# Mutating a nanobody against a Craterilacuibacter DUF4936 protein

The target, a DUF4936 family protein from Craterilacuibacter or possibly one domain of it: MTSLYIYYRPPQATAKLAQKISAMQAALAQESGIQGQLLRRCDDANTWMEVYPGIKQREVFGQALAQLLACHGLDEACGERHAEWFEYWPLEGTED

The starting nanobody: EVQLVESGGGLVQPGGSLRLSCAASDYAFSKNVNGWYRQAPGKGREFVAAINAFGSTLYADSVKGRFTISRDNSKNTVYLQMNSLRAEDTAVYYCAAIDVGTIFKWYWGQGTQVTVSS

A model of the two together, with the target as the first chain:
Amino acid sequence: MTSLYIYYRPPQATAKLAQKISAMQAALAQESGIQGQLLRRCDDANTWMEVYPGIKQREVFGQALAQLLACHGLDEACGERHAEWFEYWPLEGTED
Amino acid sequence: EVQLVESGGGLVQPGGSLRLSCAASDYAFSKNVNGWYRQAPGKGREFVAAINAFGSTLYADSVKGRFTISRDNSKNTVYLQMNSLRAEDTAVYYCAAIDVGTIFKWYWGQGTQVTVSS
């Protein structure tokens, strides 16, 4: 199980752009069962983060996300994306 | 570096057909999402079609049933078959690739003109 964290600084960090991302995340949730979140950095409202928890198949999810980014016109509007994949670390299952 | 080169544009009468090609220099072509976009004069760039690494396709409602996106991994080429063309399809058509692997980076071609006119 993995999570995907994508952060960027949109050139124009507008409510309209946030609404487009939210619409894409809703479509992705309907297709994948994974509800994303869109967050703003507390000390820099122009830095945004998308969070997608509980991904079982990274390649399948990545393809679905990229295809919806295309479909929703989320090309250069967000600027350069920085994506990081994190795996679940079951510390309670290994030792406490 | 990914380079995309479109070809196949031109002048066609309403009801006609064209096939656009997009040749990629990408070493990871088979893992990209590839798409087509278009931009008419004075308008924003709009989504036309996309195909992912698994062959799944999406189309804009305005072209659904008339346009078909396909991909040939052996030639690193994406195609857009455009049938039943209308005047409102007149635009510069851009090929796009989205690198899914690391950062979802977008790559764009230079565009090819499609003109639907009598």

The site centres on the target's helical stretch from E59 to C71. The nanobody's CDR1 and CDR2 lie against it around Q63 and Q67, and framework residues meet A70 and C71. CDR3 reaches between this helix and the strand residues L4, I6 and A83, and touches the loop at L74 and D75. Numbering is sequential along each chain, not an antibody scheme.

All structures and binding outcomes here are computed estimates, and none has been measured. Every mutation is in the binder, and each mutant is compared with the working design, the best one so far.

## 1. A50L and I51L

In CDR2, the backbone of A50 hydrogen-bonds to target Q67, which I51 only grazes. What happens with leucine at both positions?

The pair is predicted to be harmful. L50 rests against target Q67 and A70, but the hydrogen bond disappears, and binder Y37 and I98 lose their packing with A70. L51 makes no lasting contact. The bulkier L50 may crowd its neighbours off the helix.

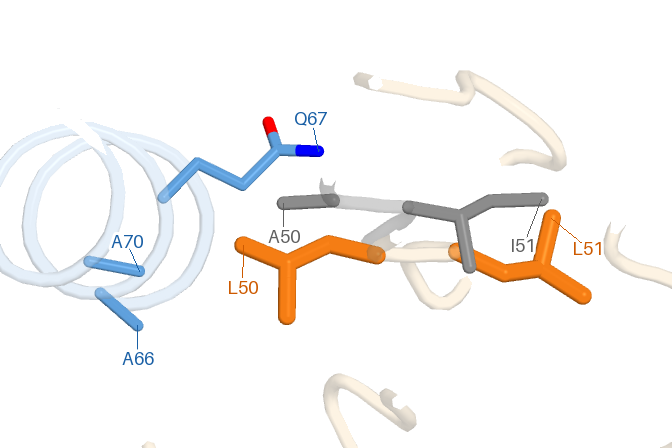
A50L and I51L near target A66, Q67 and A70, with old side chains in gray, new ones in orange and target residues in blue. Each close-up shows one of several predicted models, with close polar atoms joined by dashes; the text counts only contacts that most of the models share.

## 2. F104I

F104 in CDR3 sits among target L4, I6, G62, L65, A66 and A83, a largely hydrophobic pocket. How does isoleucine compare?

It is predicted to be harmless, with no gain either, so the working design stays. I104 gives up the pocket and lies against target R81 and H82. These contacts may compensate, though they do not clearly explain why so large a change costs so little.

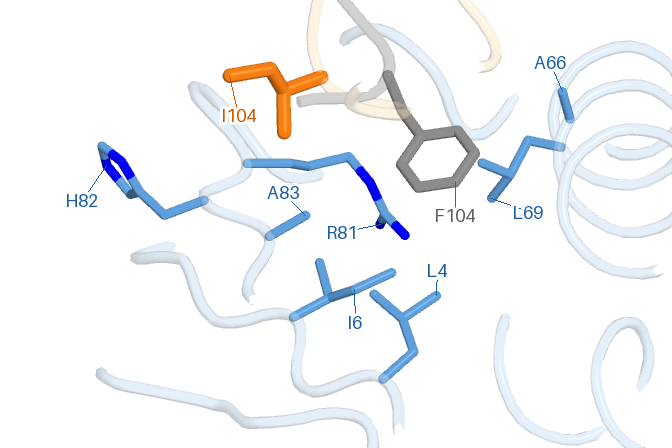
F104I with target L4, I6, A66, L69, R81, H82 and A83.

## 3. V33L and S56G

V33 in CDR1 leans on target A66 and Q67, and S56 in CDR2 bonds to Q67 through its backbone. What do V33L and S56G do?

Together they are predicted to be harmful. Both positions keep their contacts, but binder A50 loses its bond to target Q67. A longer leucine could shift the helix, or glycine could loosen the loop.

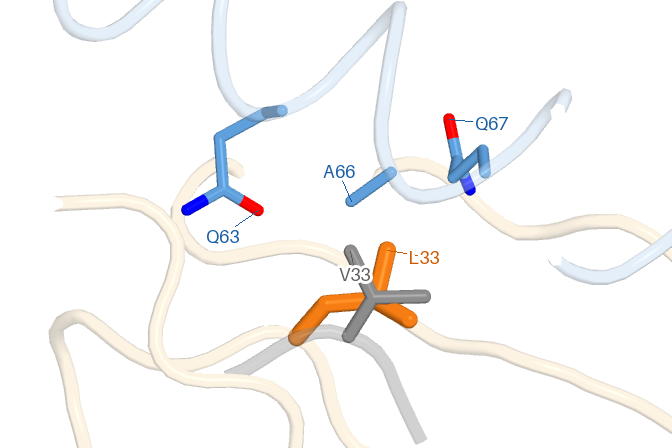
V33L with target Q63, A66 and Q67.

## 4. A50N, I51F, T102S and F104G

A50 and I51 adjoin target Q67, T102 brushes target A83, and F104 fills the pocket. How does a mutant with A50N, I51F, T102S and F104G fare?

This set is predicted to be very harmful, even though N50 hydrogen-bonds to Q67 and binder R45 gains a salt bridge to target E76. F51 and S102 contribute little contact. Glycine leaves no side chain at 104, a plausible cost, though no mutation is tested alone.

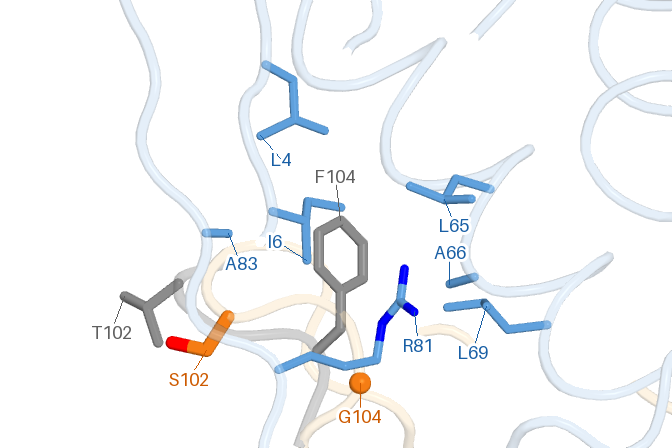
F104G and T102S with target L4, I6, L65, A66, L69, R81 and A83.

## 5. N32L, V33I, N52D and F54L

N32 skims target Q63, V33 meets A66 and Q67, N52 hydrogen-bonds to Q67, and F54 covers E59, V60 and Q63. What follows from N32L, V33I, N52D and F54L?

The combination is predicted to be very harmful. The binder can no longer be placed reliably, so there are no new contacts to interpret. Disturbing CDR1 and CDR2 together may undermine the hold on the helix.

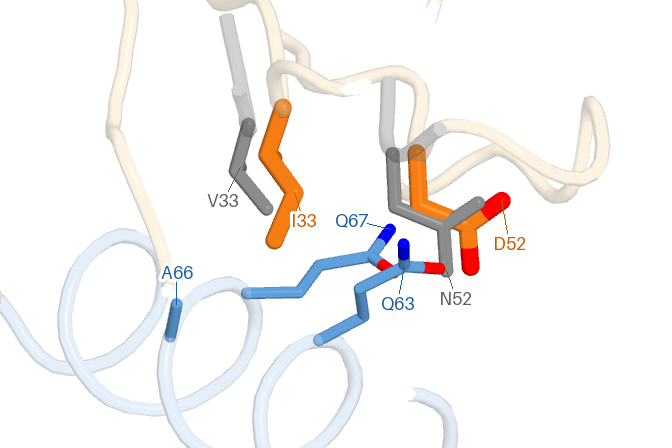
V33I and N52D with target Q63, A66 and Q67.

## 6. F54P, T102N, F104K and W106M

F54 covers the start of the target helix, T102 borders target A83, F104 occupies the pocket, and W106 contacts target L69, A70, L74 and D75. What is the effect of F54P, T102N, F104K and W106M?

These too are predicted to be very harmful, and the position of the binder becomes uncertain. Removing these aromatic rings while putting a charge by a hydrophobic pocket is a likely cause, but the shares cannot be separated.

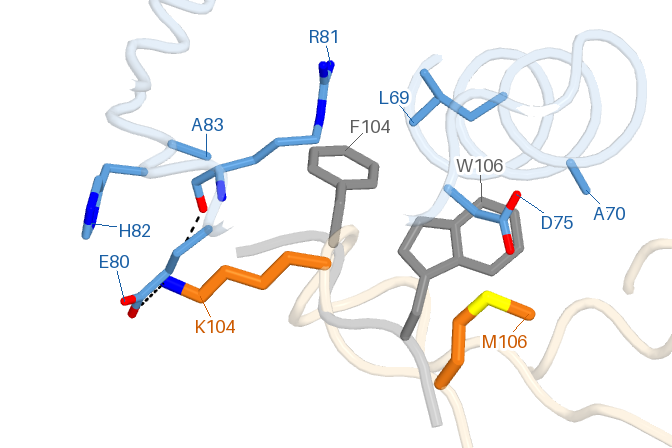
F104K and W106M with target L69, A70, D75, E80, R81, H82 and A83.

## 7. T57V and I103V

T57 in CDR2 lies just within reach of target Q67, as I103 in CDR3 does of R81 and A83. Does valine at both make a difference?

The swap is predicted to be harmless but no improvement, and it is not kept. V57 still grazes Q67, and V103 skims target E80 and R81. Probably little changes because neither position makes firm contact before or after.

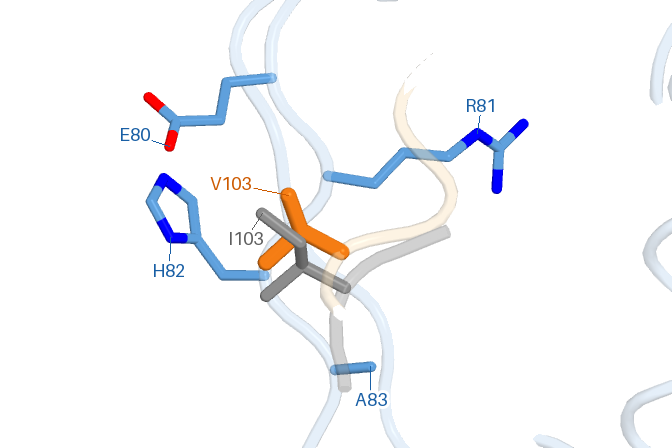
I103V with target E80, R81, H82 and A83.

## 8. N52D and G101Y

N52 lies against target Q63 and Q67 and hydrogen-bonds to the latter, while G101 in CDR3 brushes target W85. How do aspartate at 52 and tyrosine at 101 perform?

They are predicted to be very harmful. D52 stays against both glutamines without the hydrogen bond, while Y101 touches and bonds to target E59. A partly buried charge with no partner may be costly, or CDR3 may need glycine's flexibility.

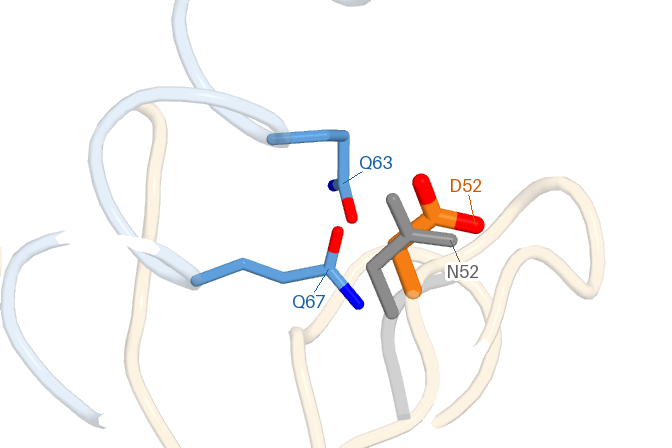
N52D with target Q63 and Q67.

## 9. V33T and T57H

V33 presents methyl groups to target A66 and Q67, and T57 sits at the fringe of Q67. What comes of V33T with T57H?

The result is predicted to be very harmful. T33 keeps the packing and adds a hydrogen bond to target Q63, but binder A50 loses its bond to Q67, as it does in mutant 3. H57 remains peripheral. Valine may fit position 33 particularly well, though the contacts hardly account for so large a drop.

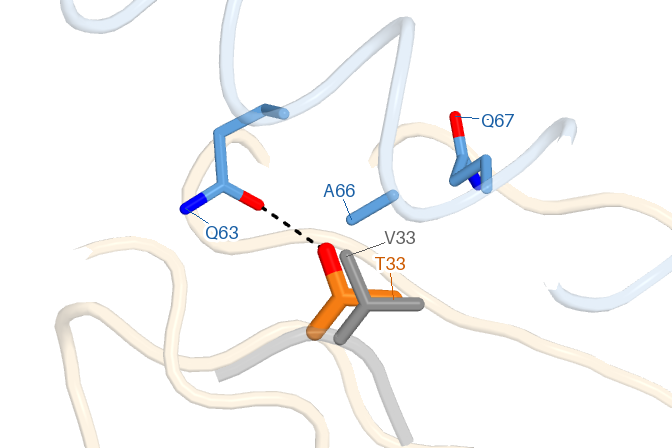
V33T with target Q63, A66 and Q67.

## 10. W106F

W106 in CDR3 spans target L69, A70, L74 and D75. What does the smaller ring of phenylalanine do here?

This single mutation is predicted to be helpful, and it enters the working design. F106 retains L69, A70 and D75 but releases L74, and binder I98 leaves target A70. No new contact explains the gain; the compact ring may simply sit more easily at the end of the helix.

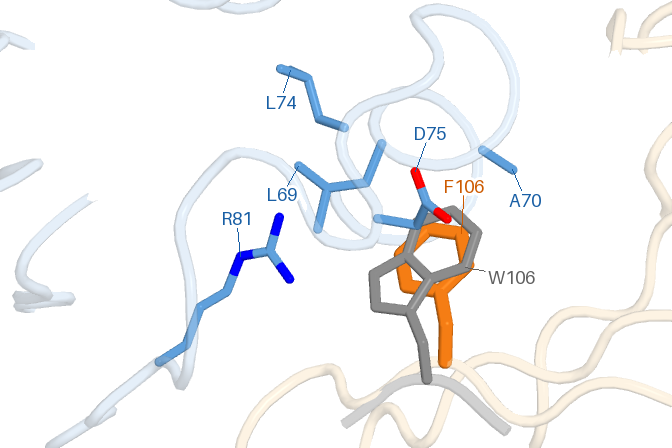
W106F with target L69, A70, L74, D75 and R81.

## 11. N52T, F54Y, S56A and I103T

N52 and the backbone of S56 bond to target Q67, F54 covers E59, V60 and Q63, and I103 grazes R81 and A83. How do N52T, F54Y, S56A and I103T work together?

The set is predicted to be helpful, and all four are carried forward. T52 lies against Q63 and Q67 without a hydrogen bond, so that bond appears dispensable. Y54 adds a bond to E59, A56 keeps the backbone bond, and T103 stays marginal. The backbones of binder G101 and T102 now bond to target W85 and A83, which may secure CDR3 along the strand. No one mutation can take the credit.

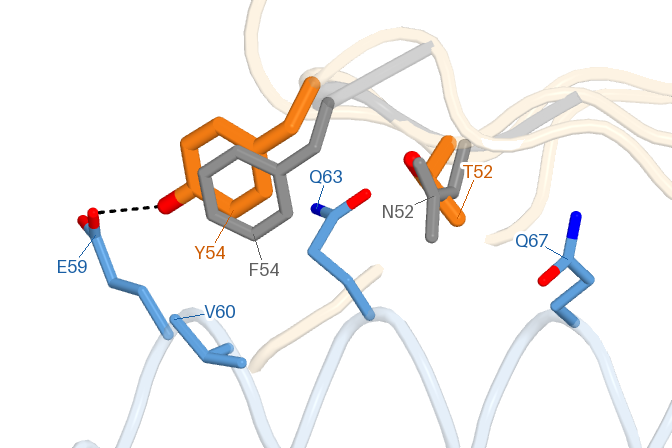
F54Y and N52T with target E59, V60, Q63 and Q67.

## 12. L58K and T103R

Binder L58 in CDR2 rests on target Q67 and C71, and T103 only brushes target R81. What happens when they become lysine and arginine?

Both join the working design, as the pair is predicted to be helpful. K58 forms a salt bridge with target E31 while its long chain lies along Q67, L68 and C71. R103 forms another with target E80. Pairing with acids at opposite edges of the site probably explains the gain, though neither mutation is isolated.

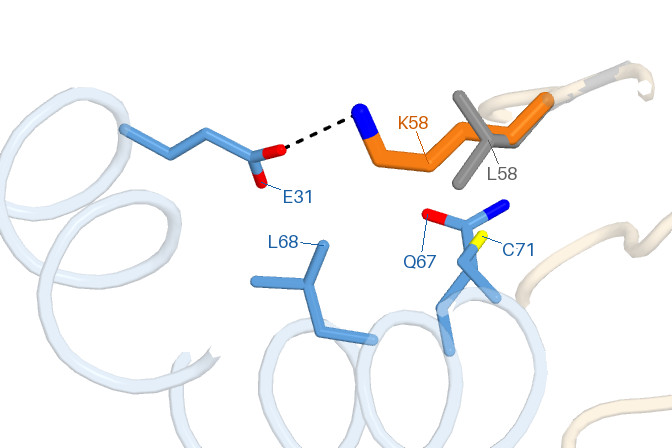
L58K with target E31, Q67, L68 and C71.

## 13. A53Y, I98V, R103Q and F104I

A53 bonds through its backbone to target Q63, I98 touches A66, and R103 pairs with E80. F104 fills the pocket, by now also touching target L69 and making a backbone bond to R81. What do A53Y, I98V, R103Q and F104I bring?

The mutant is predicted to be harmful. Y53 and V98 preserve their contacts, but Q103 trades the salt bridge for a bond to the backbone of target A83. I104 reaches only I6, L65 and R81. Binder Y54 slips off target E59 and V60, and G101 loses W85. The cost may be spread across both loops.

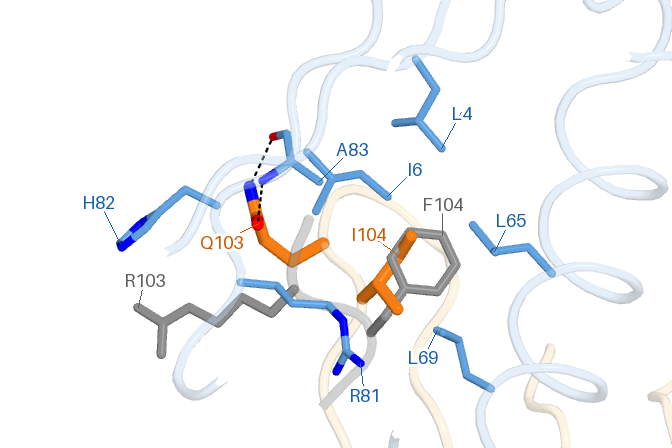
F104I and R103Q with target L4, I6, L65, L69, R81, H82 and A83.

## 14. T52I

T52 nestles against target Q63 and Q67. Is isoleucine an equivalent?

On its own, T52I is predicted to be harmful. I52 touches the same glutamines, but binder Y54 loses its packing with target E59. A larger, wholly nonpolar side chain may suit this polar spot poorly and nudge the loop outward.

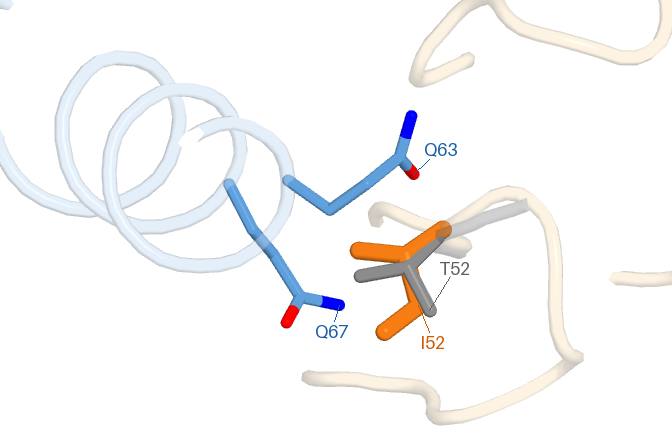
T52I with target Q63 and Q67.

## 15. K31G and F104I

The backbone of binder K31 in CDR1 bonds to target Q63, and F104 sits in the pocket. What does K31G do alongside F104I?

This pairing is predicted to be very harmful. G31 loses the bond, and I104 keeps only target L65, A66 and A83. The whole binder shifts: V33 leaves target A66 and Q67, and Y37 loses its bond to A70. Since F104I is neutral in mutant 2, suspicion falls on glycine loosening CDR1, but the design has changed since that test.

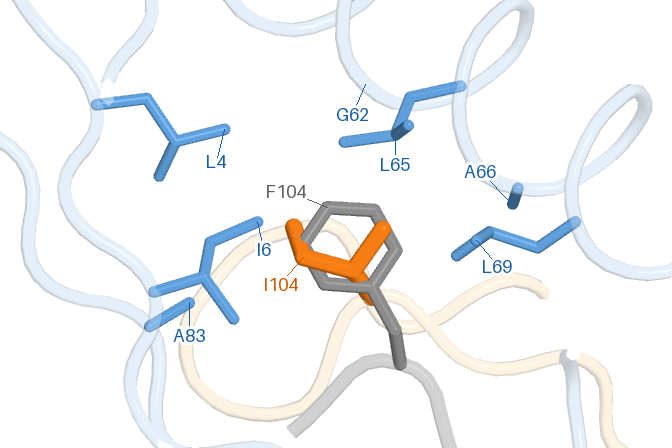
F104I with target L4, I6, G62, L65, A66, L69 and A83.

## 16. R103I and F104I

R103 pairs with target E80 next to F104 in its pocket. How does isoleucine at both positions compare?

The double mutation is predicted to be harmful. I103 touches E80 but cannot form a salt bridge. I104 contacts target I6, R81 and A83, with a backbone bond to R81, and lets go of the helix. Binder G101 again loses target W85. The missing charge, the emptier pocket or both could be responsible.

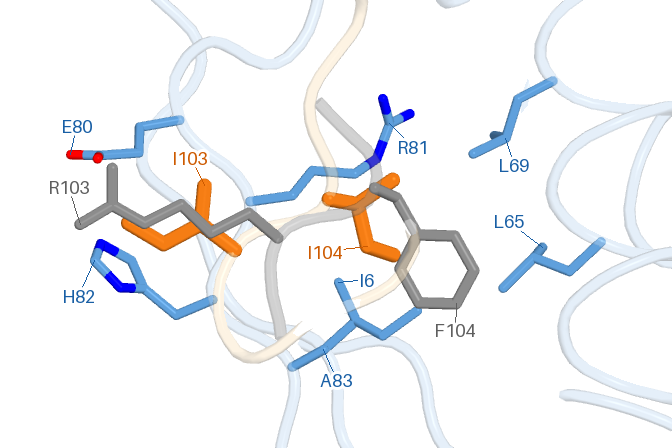
F104I and R103I with target I6, L65, L69, E80, R81, H82 and A83.

## 17. A53G, Y54F, K58Y and G101V

A53 bonds to target Q63, Y54 covers E59, V60 and Q63, K58 pairs with target E31, and G101 bonds to W85. What is the outcome of A53G, Y54F, K58Y and G101V?

Taken together, they are predicted to be very harmful. G53 and F54 keep their contacts, but Y58 replaces the salt bridge with a hydrogen bond and leaves target L68 and C71. V101 loses the bond to W85. Backbone bonds from binder A50 and A56 to target Q67, and from T102 to A83, also vanish, suggesting that both loops are unseated.

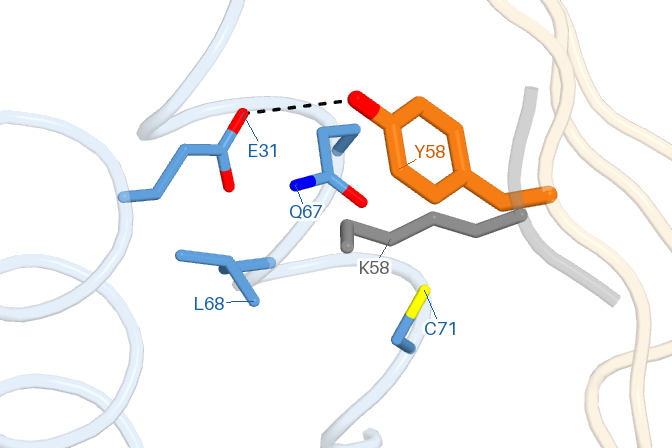
K58Y with target E31, Q67, L68 and C71.

## What this target wants from a binder

The best design is mutant 12, which differs from the start by N52T, F54Y, S56A, L58K, I103R and W106F. It is predicted to be far better than the starting nanobody, with a confidently modelled interface.

Its sequence: EVQLVESGGGLVQPGGSLRLSCAASDYAFSKNVNGWYRQAPGKGREFVAAITAYGATKYADSVKGRFTISRDNSKNTVYLQMNSLRAEDTAVYYCAAIDVGTRFKFYWGQGTQVTVSS

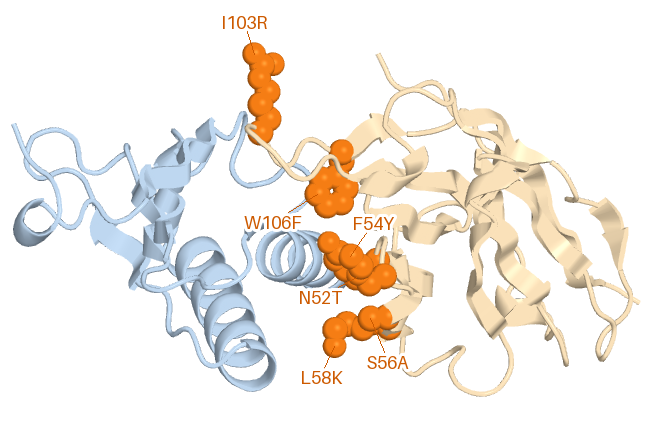
The final complex, with the target in pale blue, the binder in pale orange and side chains that differ from the start as orange spheres.

The predictions favor a close fit to the target helix. Binder backbones at 31 and 53 bond to target Q63, and those at 50 and 56 to Q67. Compact side chains suit this region: valine at 33, alanine at 50 and threonine at 52. An aromatic ring at 54 covers target E59 and V60, while framework Y37 and F47 hold the far end around A70.

In CDR3, they favor phenylalanine over tryptophan at 106, and glycine at 101, where the loop bonds to the target strand. Phenylalanine at 104 fills the hydrophobic pocket best, although isoleucine is tolerated in the starting design. At the edges, long positive side chains at binder 58 and 103 complement target E31 and E80.

The clearest change to avoid is isoleucine at 52. On the weaker evidence of combined mutations, the predictions also disfavor aspartate at 52, replacing V33, enlarging A50 or G101, glycine at 31, glycine or lysine at 104, and giving up either salt bridge.